The target is 5-formyltetrahydrofolate cyclo-ligase from Planctomycetota: MVKKELRNRLREMLAAVEPATLHTRSLEACHLLVATEEYKRAEVIMVFLSLPTEVNTGPLVHHAWRDHKRVLAPKVSWEQRRMLPIEIQSLSDDELRESRFGIREPAKGTPFPINNIDLVIVPGLGYDLQGNRIGRGRGFYDHFLSHSEWHGVACGLALAEQVVEEVPVVEKDRKVDMLVTNQQVYRFNS

The starting design is a helical minibinder of 65 residues: MTAQDKEYESMPFFKGLSPEQQAVIRAKRKAYRAAEKKPSKENFKRFQALYPAMLDVEAAYEAAQ

Predicted starting complex, target first:
């Protein structure tokens, strides 16, 4: 199965999830994630800002602030064609804007040093049990995770239904170190 | 048209799109707001259905740079 077909199937599956179920399962996934040692040890975390049909990261962001962690959100630099980690202090419209292609991002800020980021919560449409991830097709997280200064933990956050038997991979694709769903925590040792 | 729509549409990126491409982006933005404001299976499906067309606009824009 080629990536485009798998992405379309995953999008259709996610659109069929009841909004109330998505909400409840997002809270369950957040609860499991904040209980992990990787989260507890992290002082600086980068968290994606959810689309309407994604696992909702808002609860995680608020929990991280209550735990006195620094929270970064991704901002795309189209000039540099890379993802910049920008610290945020709120999820309000005053601090966030709509990006060129519909992703919410920090309106302003300076890039946070990549080597000081402990944990990155990675978005994906689907994951397999080898730690492979299929994203929305833009490659920004694969590029970020390939950076030589990146030494933190890459953690997928998803619904259990987003776990598939096999994700097609190409050379540029990067695995996550762990995956948290609303049902369990997976760790992918090398 | 909201003030947020006017600000978004003032970007050189958006002004550089064809009328057909602009229509896709407008439809996607409307579907996004609908899904965010009133979560429902219908609004989620409408938002997801527009995502491939939006990616085609992005790819065409990037190729023209």
């Amino acid at each position: 199965m080629v990536k485009k077909e798998l992405r379309n199937r995953l999008r259709e599956m996610l659109a069929a999830v009841e909004p109330a179920t998505l909400h409840t399962r997002s809270l369950e996934a957040c609860h499991l994630l904040v209980a992990t040692e990787e989260y507890k040890r992290a002082e600086v975390i980068m968290v994606f800002l959810s689309l309407p049909t994604e696992v909702n990261t808002g609860p995680l962001v608020h929990h991280a602030w209550r735990d006195h962690k620094r929270v970064l959100a991704p901002k795309v630099s189209w000039e540099q064609r890379r993802m910049l980690p920008i610290e945020i202090q709120s999820l309000s419209d005053d601090e966030l804007r709509e990006s060129r292609f519909g992703i919410r991002e920090p309106a302003k800020g300076t890039p946070f040093p990549i080597n000081n980021i402990d944990l990155v919560i990675v978005p994906g449409l689907g994951y397999d049990l080898q730690g492979n991830r299929i994203g929305r097709g833009r490659g920004f997280y694969d590029h970020f995770l390939s950076h030589s200064e990146w030494h933190g933990v890459a953690c997928g956050l998803a619904l259990a239904e987003q776990v598939v038997e096999e994700v097609p991979v190409v050379e540029k694709d990067r695995k996550v170190d762990m995956l948290v769903t609303n049902q369990q925590v997976y760790r992918f040792n090398s | 048209m909201t003030a947020q729509d006017k600000e978004y549409e003032s970007m050189p990126f958006f002004k550089g799109l064809s009328p057909e491409q602009q229509a896709v982006i407008r439809a996607k933005r409307k579907a996004y707001r609908a899904a965010e404001k009133k979560p429902s299976k219908e609004n989620f499906k409408r938002f997801q259905a527009l995502y491939p067309a939006m990616l085609d606009v992005e790819a065409a824009y990037e190729a023209a740079q």

On one side of the site, the target's helical residues Ala15, Pro19 and Leu22 join a loop carrying Leu51, Pro52 and Thr53 to form a largely nonpolar surface. On the other lie Glu98, Arg100 and Phe101, while Arg11, Arg81, Arg136 and Arg138 add positive charge. All structures and binding effects described here are computed predictions rather than measurements. Each mutant is built on and compared with the baseline, the best design so far, which is initially the starting design.

The first substitution is phenylalanine 44 to isoleucine, in binder helix 4. The original ring rests against the target's Ala15, Pro19, Leu22, Pro52 and Thr53. Predicted binding goes down. The mutant cannot be placed reliably on the target, so its contacts are unknown, but a shorter, branched side chain probably cannot span both helix and loop.

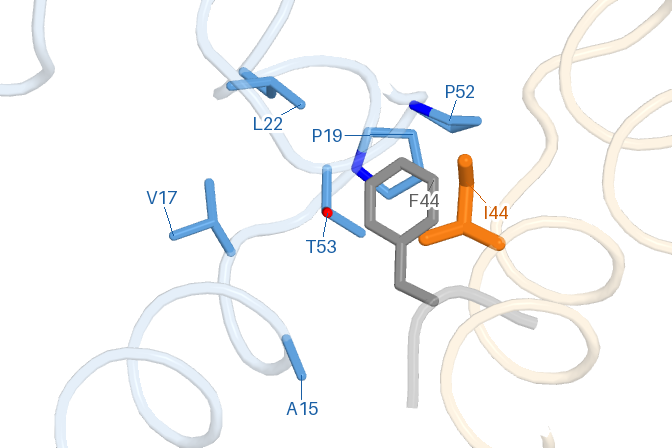
Phenylalanine 44 to isoleucine, with the old side chain gray, the new one orange, and target residues including Ala15, Pro19, Leu22 and Pro52 blue. Dashes in these pictures mark polar contacts in a single prediction; the text goes by what most predictions agree on, which may be fewer bonds.

Phenylalanine 44 to tyrosine adds a hydroxyl to the ring lying on that same surface. The substitution has essentially no effect on modelled binding, and the baseline stands. Tyr44 loses the target's Ala15 but keeps Pro19, Leu22, Pro52 and Thr53, suggesting that the aromatic ring is what matters.

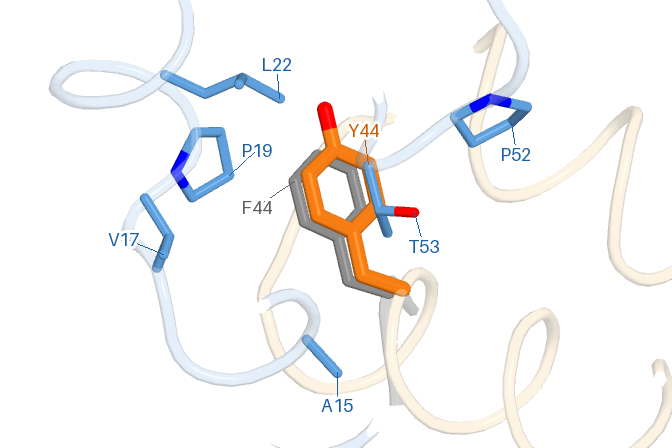
Phenylalanine 44 to tyrosine, beside target Ala15, Pro19, Leu22 and Pro52.

In helix 1, tyrosine 8 to tryptophan enlarges a residue that contacts target Glu98 and Arg100 and hydrogen-bonds to the Arg100 backbone. The prediction reads as neutral for binding, so tyrosine stays. Trp8 lies along target Glu98, Ser99 and Arg100, bonding to the backbone of the first two. One aromatic hydrogen-bond donor apparently stands in for another.

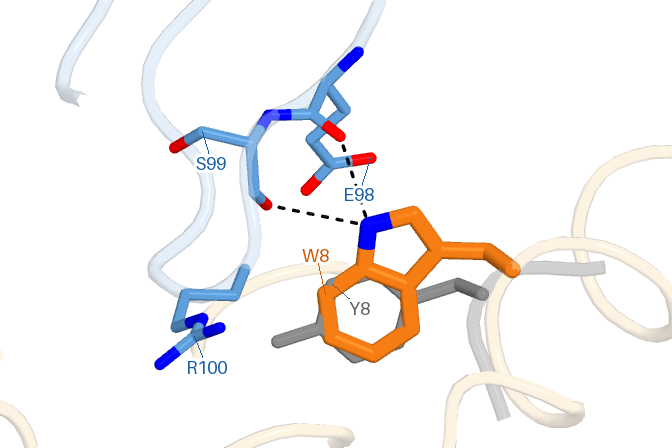
Tyrosine 8 to tryptophan, beside target Glu98, Ser99 and Arg100.

Glutamate 62 to tyrosine, in helix 4, replaces a residue that forms salt bridges with target Arg81 and Arg100. The computed interaction is largely undisturbed, and the substitution is not kept. Tyr62 leans on target Trp78 and Arg81. Elsewhere, binder Ile25 and Leu55 reach target Phe101 and Arg138 respectively, and binder Lys28 hydrogen-bonds to the backbone of target Gly102. These additions may offset the lost charge pairs.

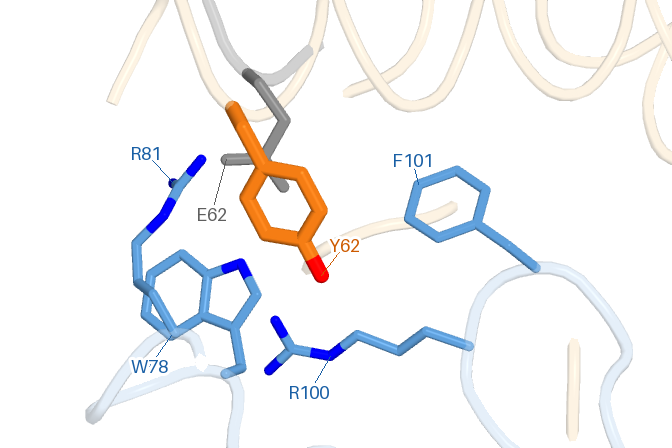
Glutamate 62 to tyrosine, with target Trp78, Arg81, Arg100 and Phe101.

Tyrosine 8 to glutamate puts an acid in place of the ring that meets target Glu98 and Arg100. Versus the baseline, this mutant is predicted to be the weaker binder. Glu8 only grazes the target, and binder Arg29 loses its packing and salt bridge with Glu98. Binder Gln4 gains a hydrogen bond to the Glu98 backbone and binder Ile25 reaches target Phe101, but binder Asp5 comes near the like charge of Glu98. Lost ring packing and repulsion are both plausible causes.

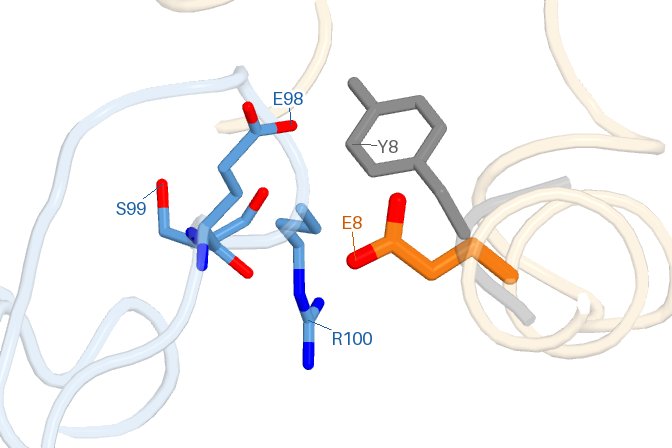
Tyrosine 8 to glutamate, beside target Glu98, Ser99 and Arg100.

Phenylalanine 44 to lysine exchanges the ring touching target Pro19, Leu22 and Pro52 for a flexible, charged chain. The substitution compromises predicted affinity. No dependable bound arrangement emerges. Like isoleucine, lysine lacks a broad flat face, and burying its charge on a nonpolar surface would probably carry a further cost.

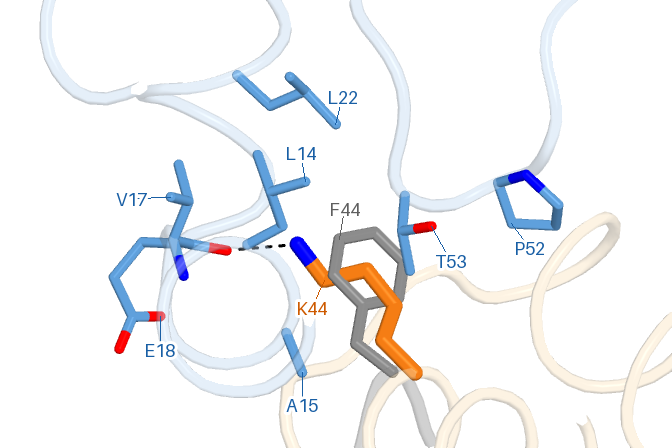
Phenylalanine 44 to lysine, among target Ala15, Glu18, Leu22 and Pro52.

Serine 40 to histidine alters a binder loop residue that only brushes target Pro19. Computed binding drops sharply, and the mutant's position on the target is uncertain. Serine's faint contact does not explain so large a loss. Histidine may be too bulky here, or serine may help shape the turn into helix 4.

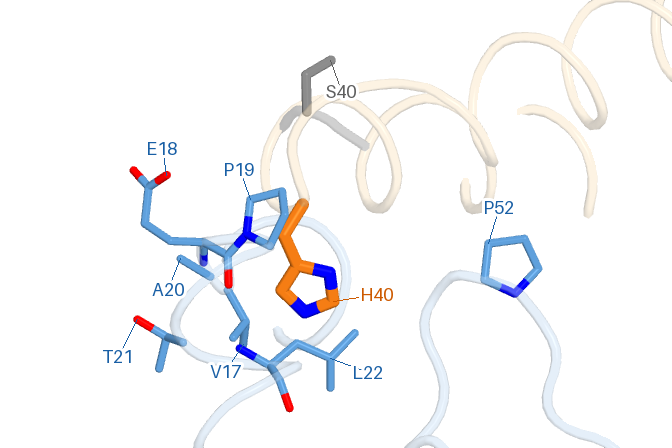
Serine 40 to histidine, with the mutant laid onto the baseline's pose near target Glu18, Pro19 and Leu22.

In helix 3, arginine 29 to tyrosine replaces a side chain that lies against target Glu98 and forms a salt bridge with it. This weakens modelled binding. The new contacts cannot be assigned with confidence, but a neutral ring cannot reproduce the charge pair, which is the likely reason.

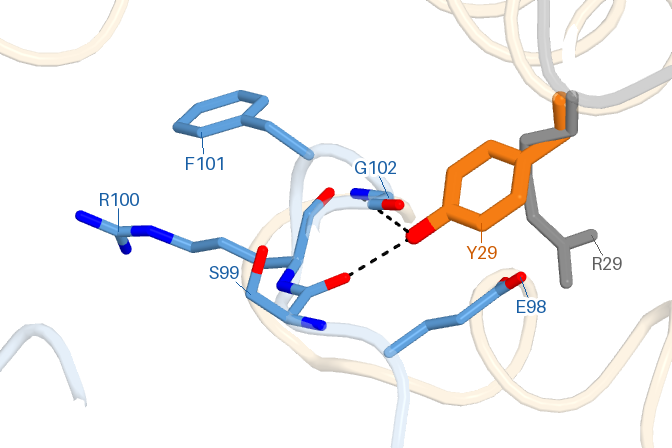
Arginine 29 to tyrosine, with the target segment from Glu98 to Gly102.

Alanine 35 to valine, also in helix 3, enlarges a side chain that touches target Pro52. The prediction amounts to a loss for binding, with no trustworthy picture of the complex. Valine may crowd the proline, and its branched side chain also suits a helix less well than alanine does.

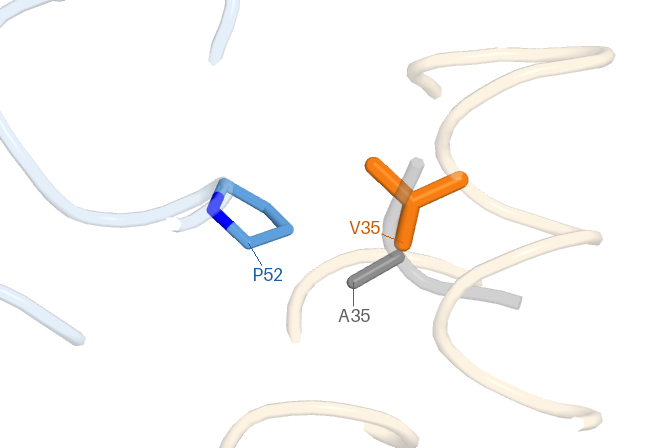
Alanine 35 to valine, beside target Pro52.

Lysine 28 to phenylalanine changes a helix 3 residue in marginal contact with target Phe101 and Gly102. The predicted interaction is greatly reinforced, and this mutant becomes the baseline. Phe28 itself only skims Phe101, so its direct contacts do not explain the gain. In binder helix 4, however, Gln48 gains a hydrogen bond to target Arg136, the binder's own Pro52 meets target Arg11, and Leu55 takes over from Glu58 in packing against target Arg138. The ring may adjust how the helices sit, and removing a positive charge may help at an arginine-rich site.

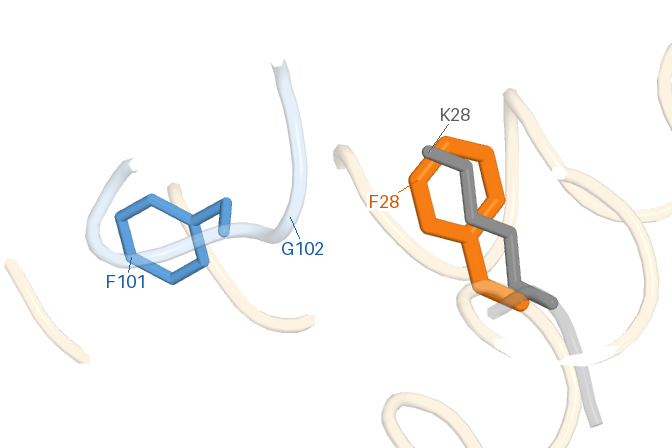
Lysine 28 to phenylalanine, beside target Phe101 and Gly102.

Glutamine 48 to glutamate is made with Phe28 in place. This helix 4 glutamine contacts target Arg11 and Thr53 and hydrogen-bonds to Thr53 and Arg136. Against the baseline, the mutant is expected to bind more strongly, and it is carried forward. Glu48 keeps the packing and the Thr53 hydrogen bond, adds target Ala15, and forms a salt bridge with Arg136, although a backbone hydrogen bond between binder Glu62 and target Arg81 disappears. The gain probably comes from supplying a complementary charge with almost no change in shape.

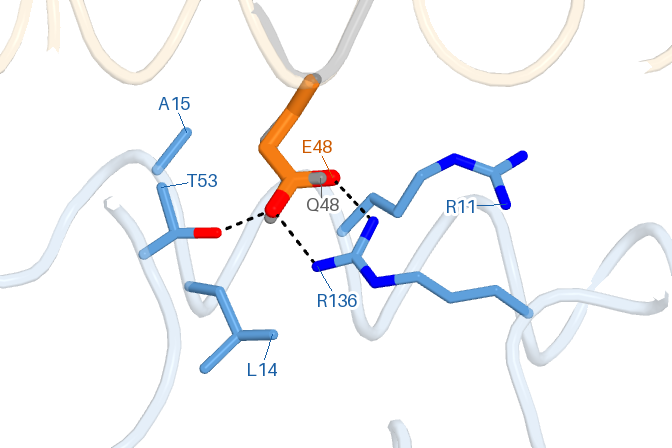
Glutamine 48 to glutamate, among target Arg11, Ala15, Thr53 and Arg136.

On the baseline carrying Phe28 and Glu48, phenylalanine 47 to alanine removes a helix 4 ring that covers target Leu51 and Pro52. The substitution lowers computed affinity. Ala47 makes no lasting contact with the target, and binder Tyr32 and Glu36 lose touch with target Ile103 and Pro52 respectively. The ring seems both to cover the nonpolar loop and to help seat helix 3.

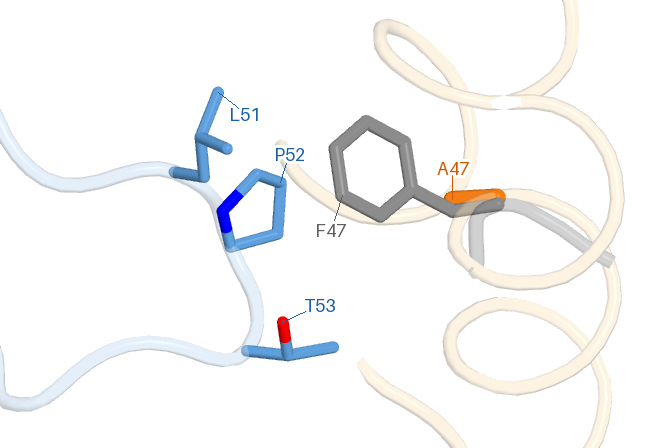
Phenylalanine 47 to alanine, beside target Leu51, Pro52 and Thr53.

Lysine 41 to tyrosine, early in helix 4, replaces a residue that touches target Ala16 and forms a salt bridge with Glu18. Predicted binding stays about level, and lysine is retained. Tyr41 settles against target Ala15 and Ala16, while binder Glu48 loses its Ala15 contact. Ring packing apparently makes up for the charge pair without exceeding it.

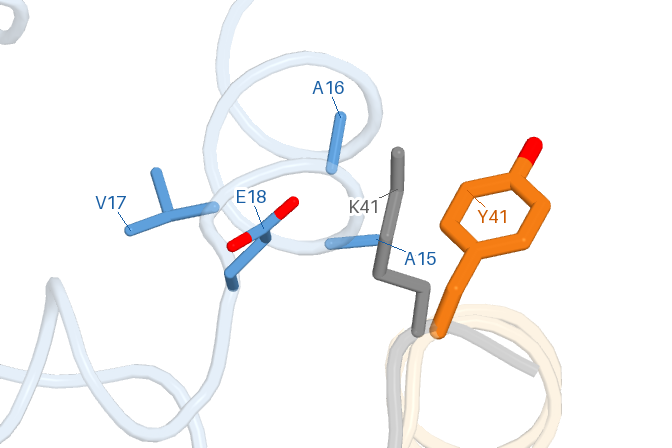
Lysine 41 to tyrosine, with the target segment from Ala15 to Glu18.

Glutamate 58 to leucine changes a helix 4 residue that contacts target Trp78 and Phe101 and pairs with the charge of Arg138. It has little effect on modelled binding, leaving the baseline unchanged. Leu58 keeps only Phe101, which gains a contact from binder Leu55 and loses one from binder Phe13. The salt bridge thus appears dispensable when nonpolar packing remains.

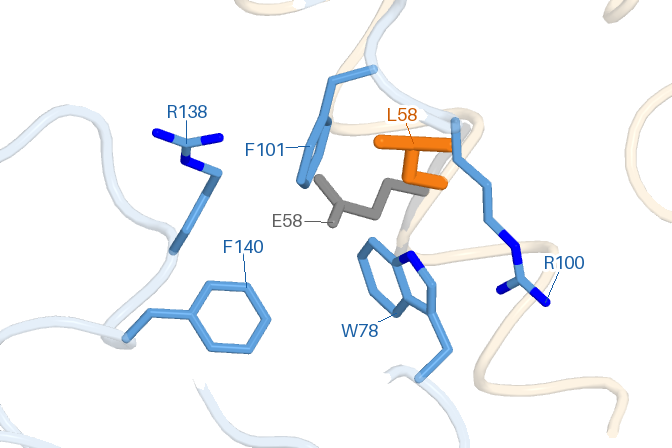
Glutamate 58 to leucine, among target Trp78, Phe101 and Arg138.

In helix 2, phenylalanine 13 to isoleucine replaces a ring lying against target Arg100 and Phe101. The computed result is about neutral for binding, and phenylalanine stays. Ile13 reaches both partners. Binder Met11 and Met54 gain target Arg100 and Ile103 respectively, while binder Tyr8 loses its packing with Glu98. Unlike position 44, this position seems to accept a nonpolar side chain without a ring.

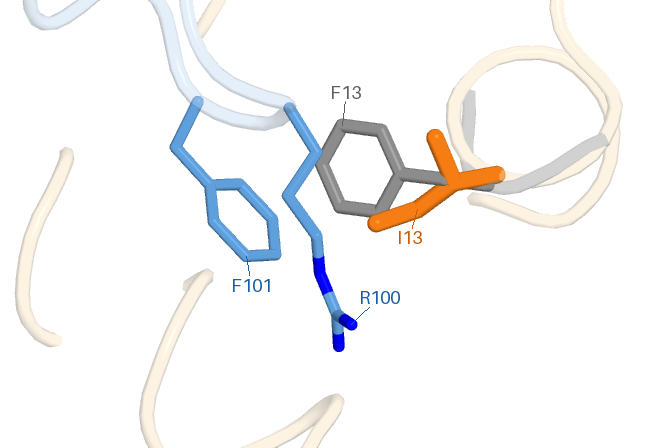
Phenylalanine 13 to isoleucine, beside target Arg100 and Phe101.

Phenylalanine 44 to tyrosine now recurs alongside Phe28 and Glu48, with the original ring still touching target Ala15, Pro19, Leu22, Pro52 and Thr53. The predicted interaction is again essentially undisturbed, and the baseline stands. Tyr44 preserves all of these contacts, supporting the inference that the ring does the work and the hydroxyl adds little.

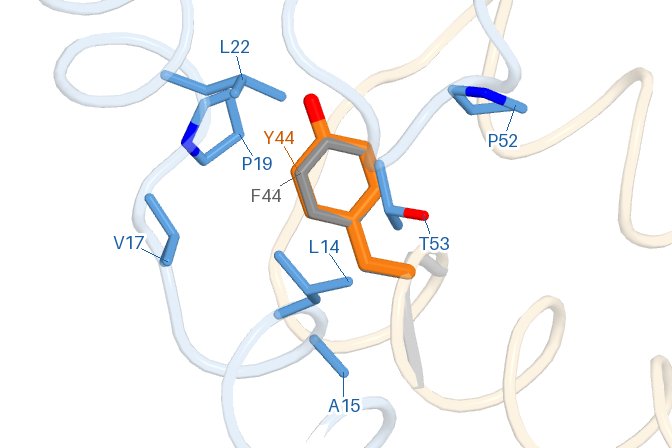
Phenylalanine 44 to tyrosine, among target Ala15, Pro19, Leu22, Pro52 and Thr53.

The best design overall combines lysine 28 to phenylalanine with glutamine 48 to glutamate. It is predicted to bind far better than the starting design, and its interface is modelled with confidence.

Its sequence is: MTAQDKEYESMPFFKGLSPEQQAVIRAFRKAYRAAEKKPSKENFKRFEALYPAMLDVEAAYEAAQ

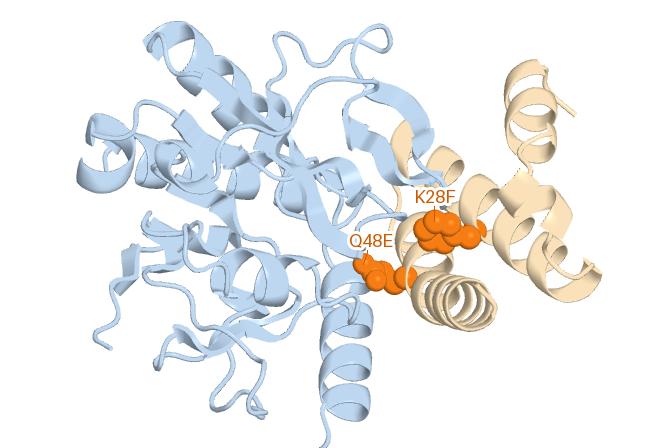
The final complex, with the target pale blue, the binder pale orange, and the substituted Phe28 and Glu48 side chains as orange spheres.

Against this target, the predictions favor aromatic cover for the nonpolar surface. Binder position 44 does best with phenylalanine or tyrosine spanning target Pro19, Leu22 and Pro52, and Phe47 covers target Leu51 and Pro52, which binder Tyr32 also touches. Along target Glu98 to Arg100, they favor tyrosine or tryptophan at binder position 8. The preferred charge pairs are binder Arg29 with target Glu98 and binder Glu48 with target Arg136. Phenylalanine in place of lysine at binder position 28 gives the largest predicted gain, probably indirectly.

Other binder positions allow more freedom: taken singly, isoleucine at 13, tyrosine at 41 or 62, and leucine at 58 leave expected binding about the same. The predictions argue against isoleucine or lysine at 44, alanine at 47, an acid at 8 and tyrosine at 29. They also favor keeping the small Ala35 and Ser40 beside the target's prolines, where the larger valine and histidine respectively reduce computed binding.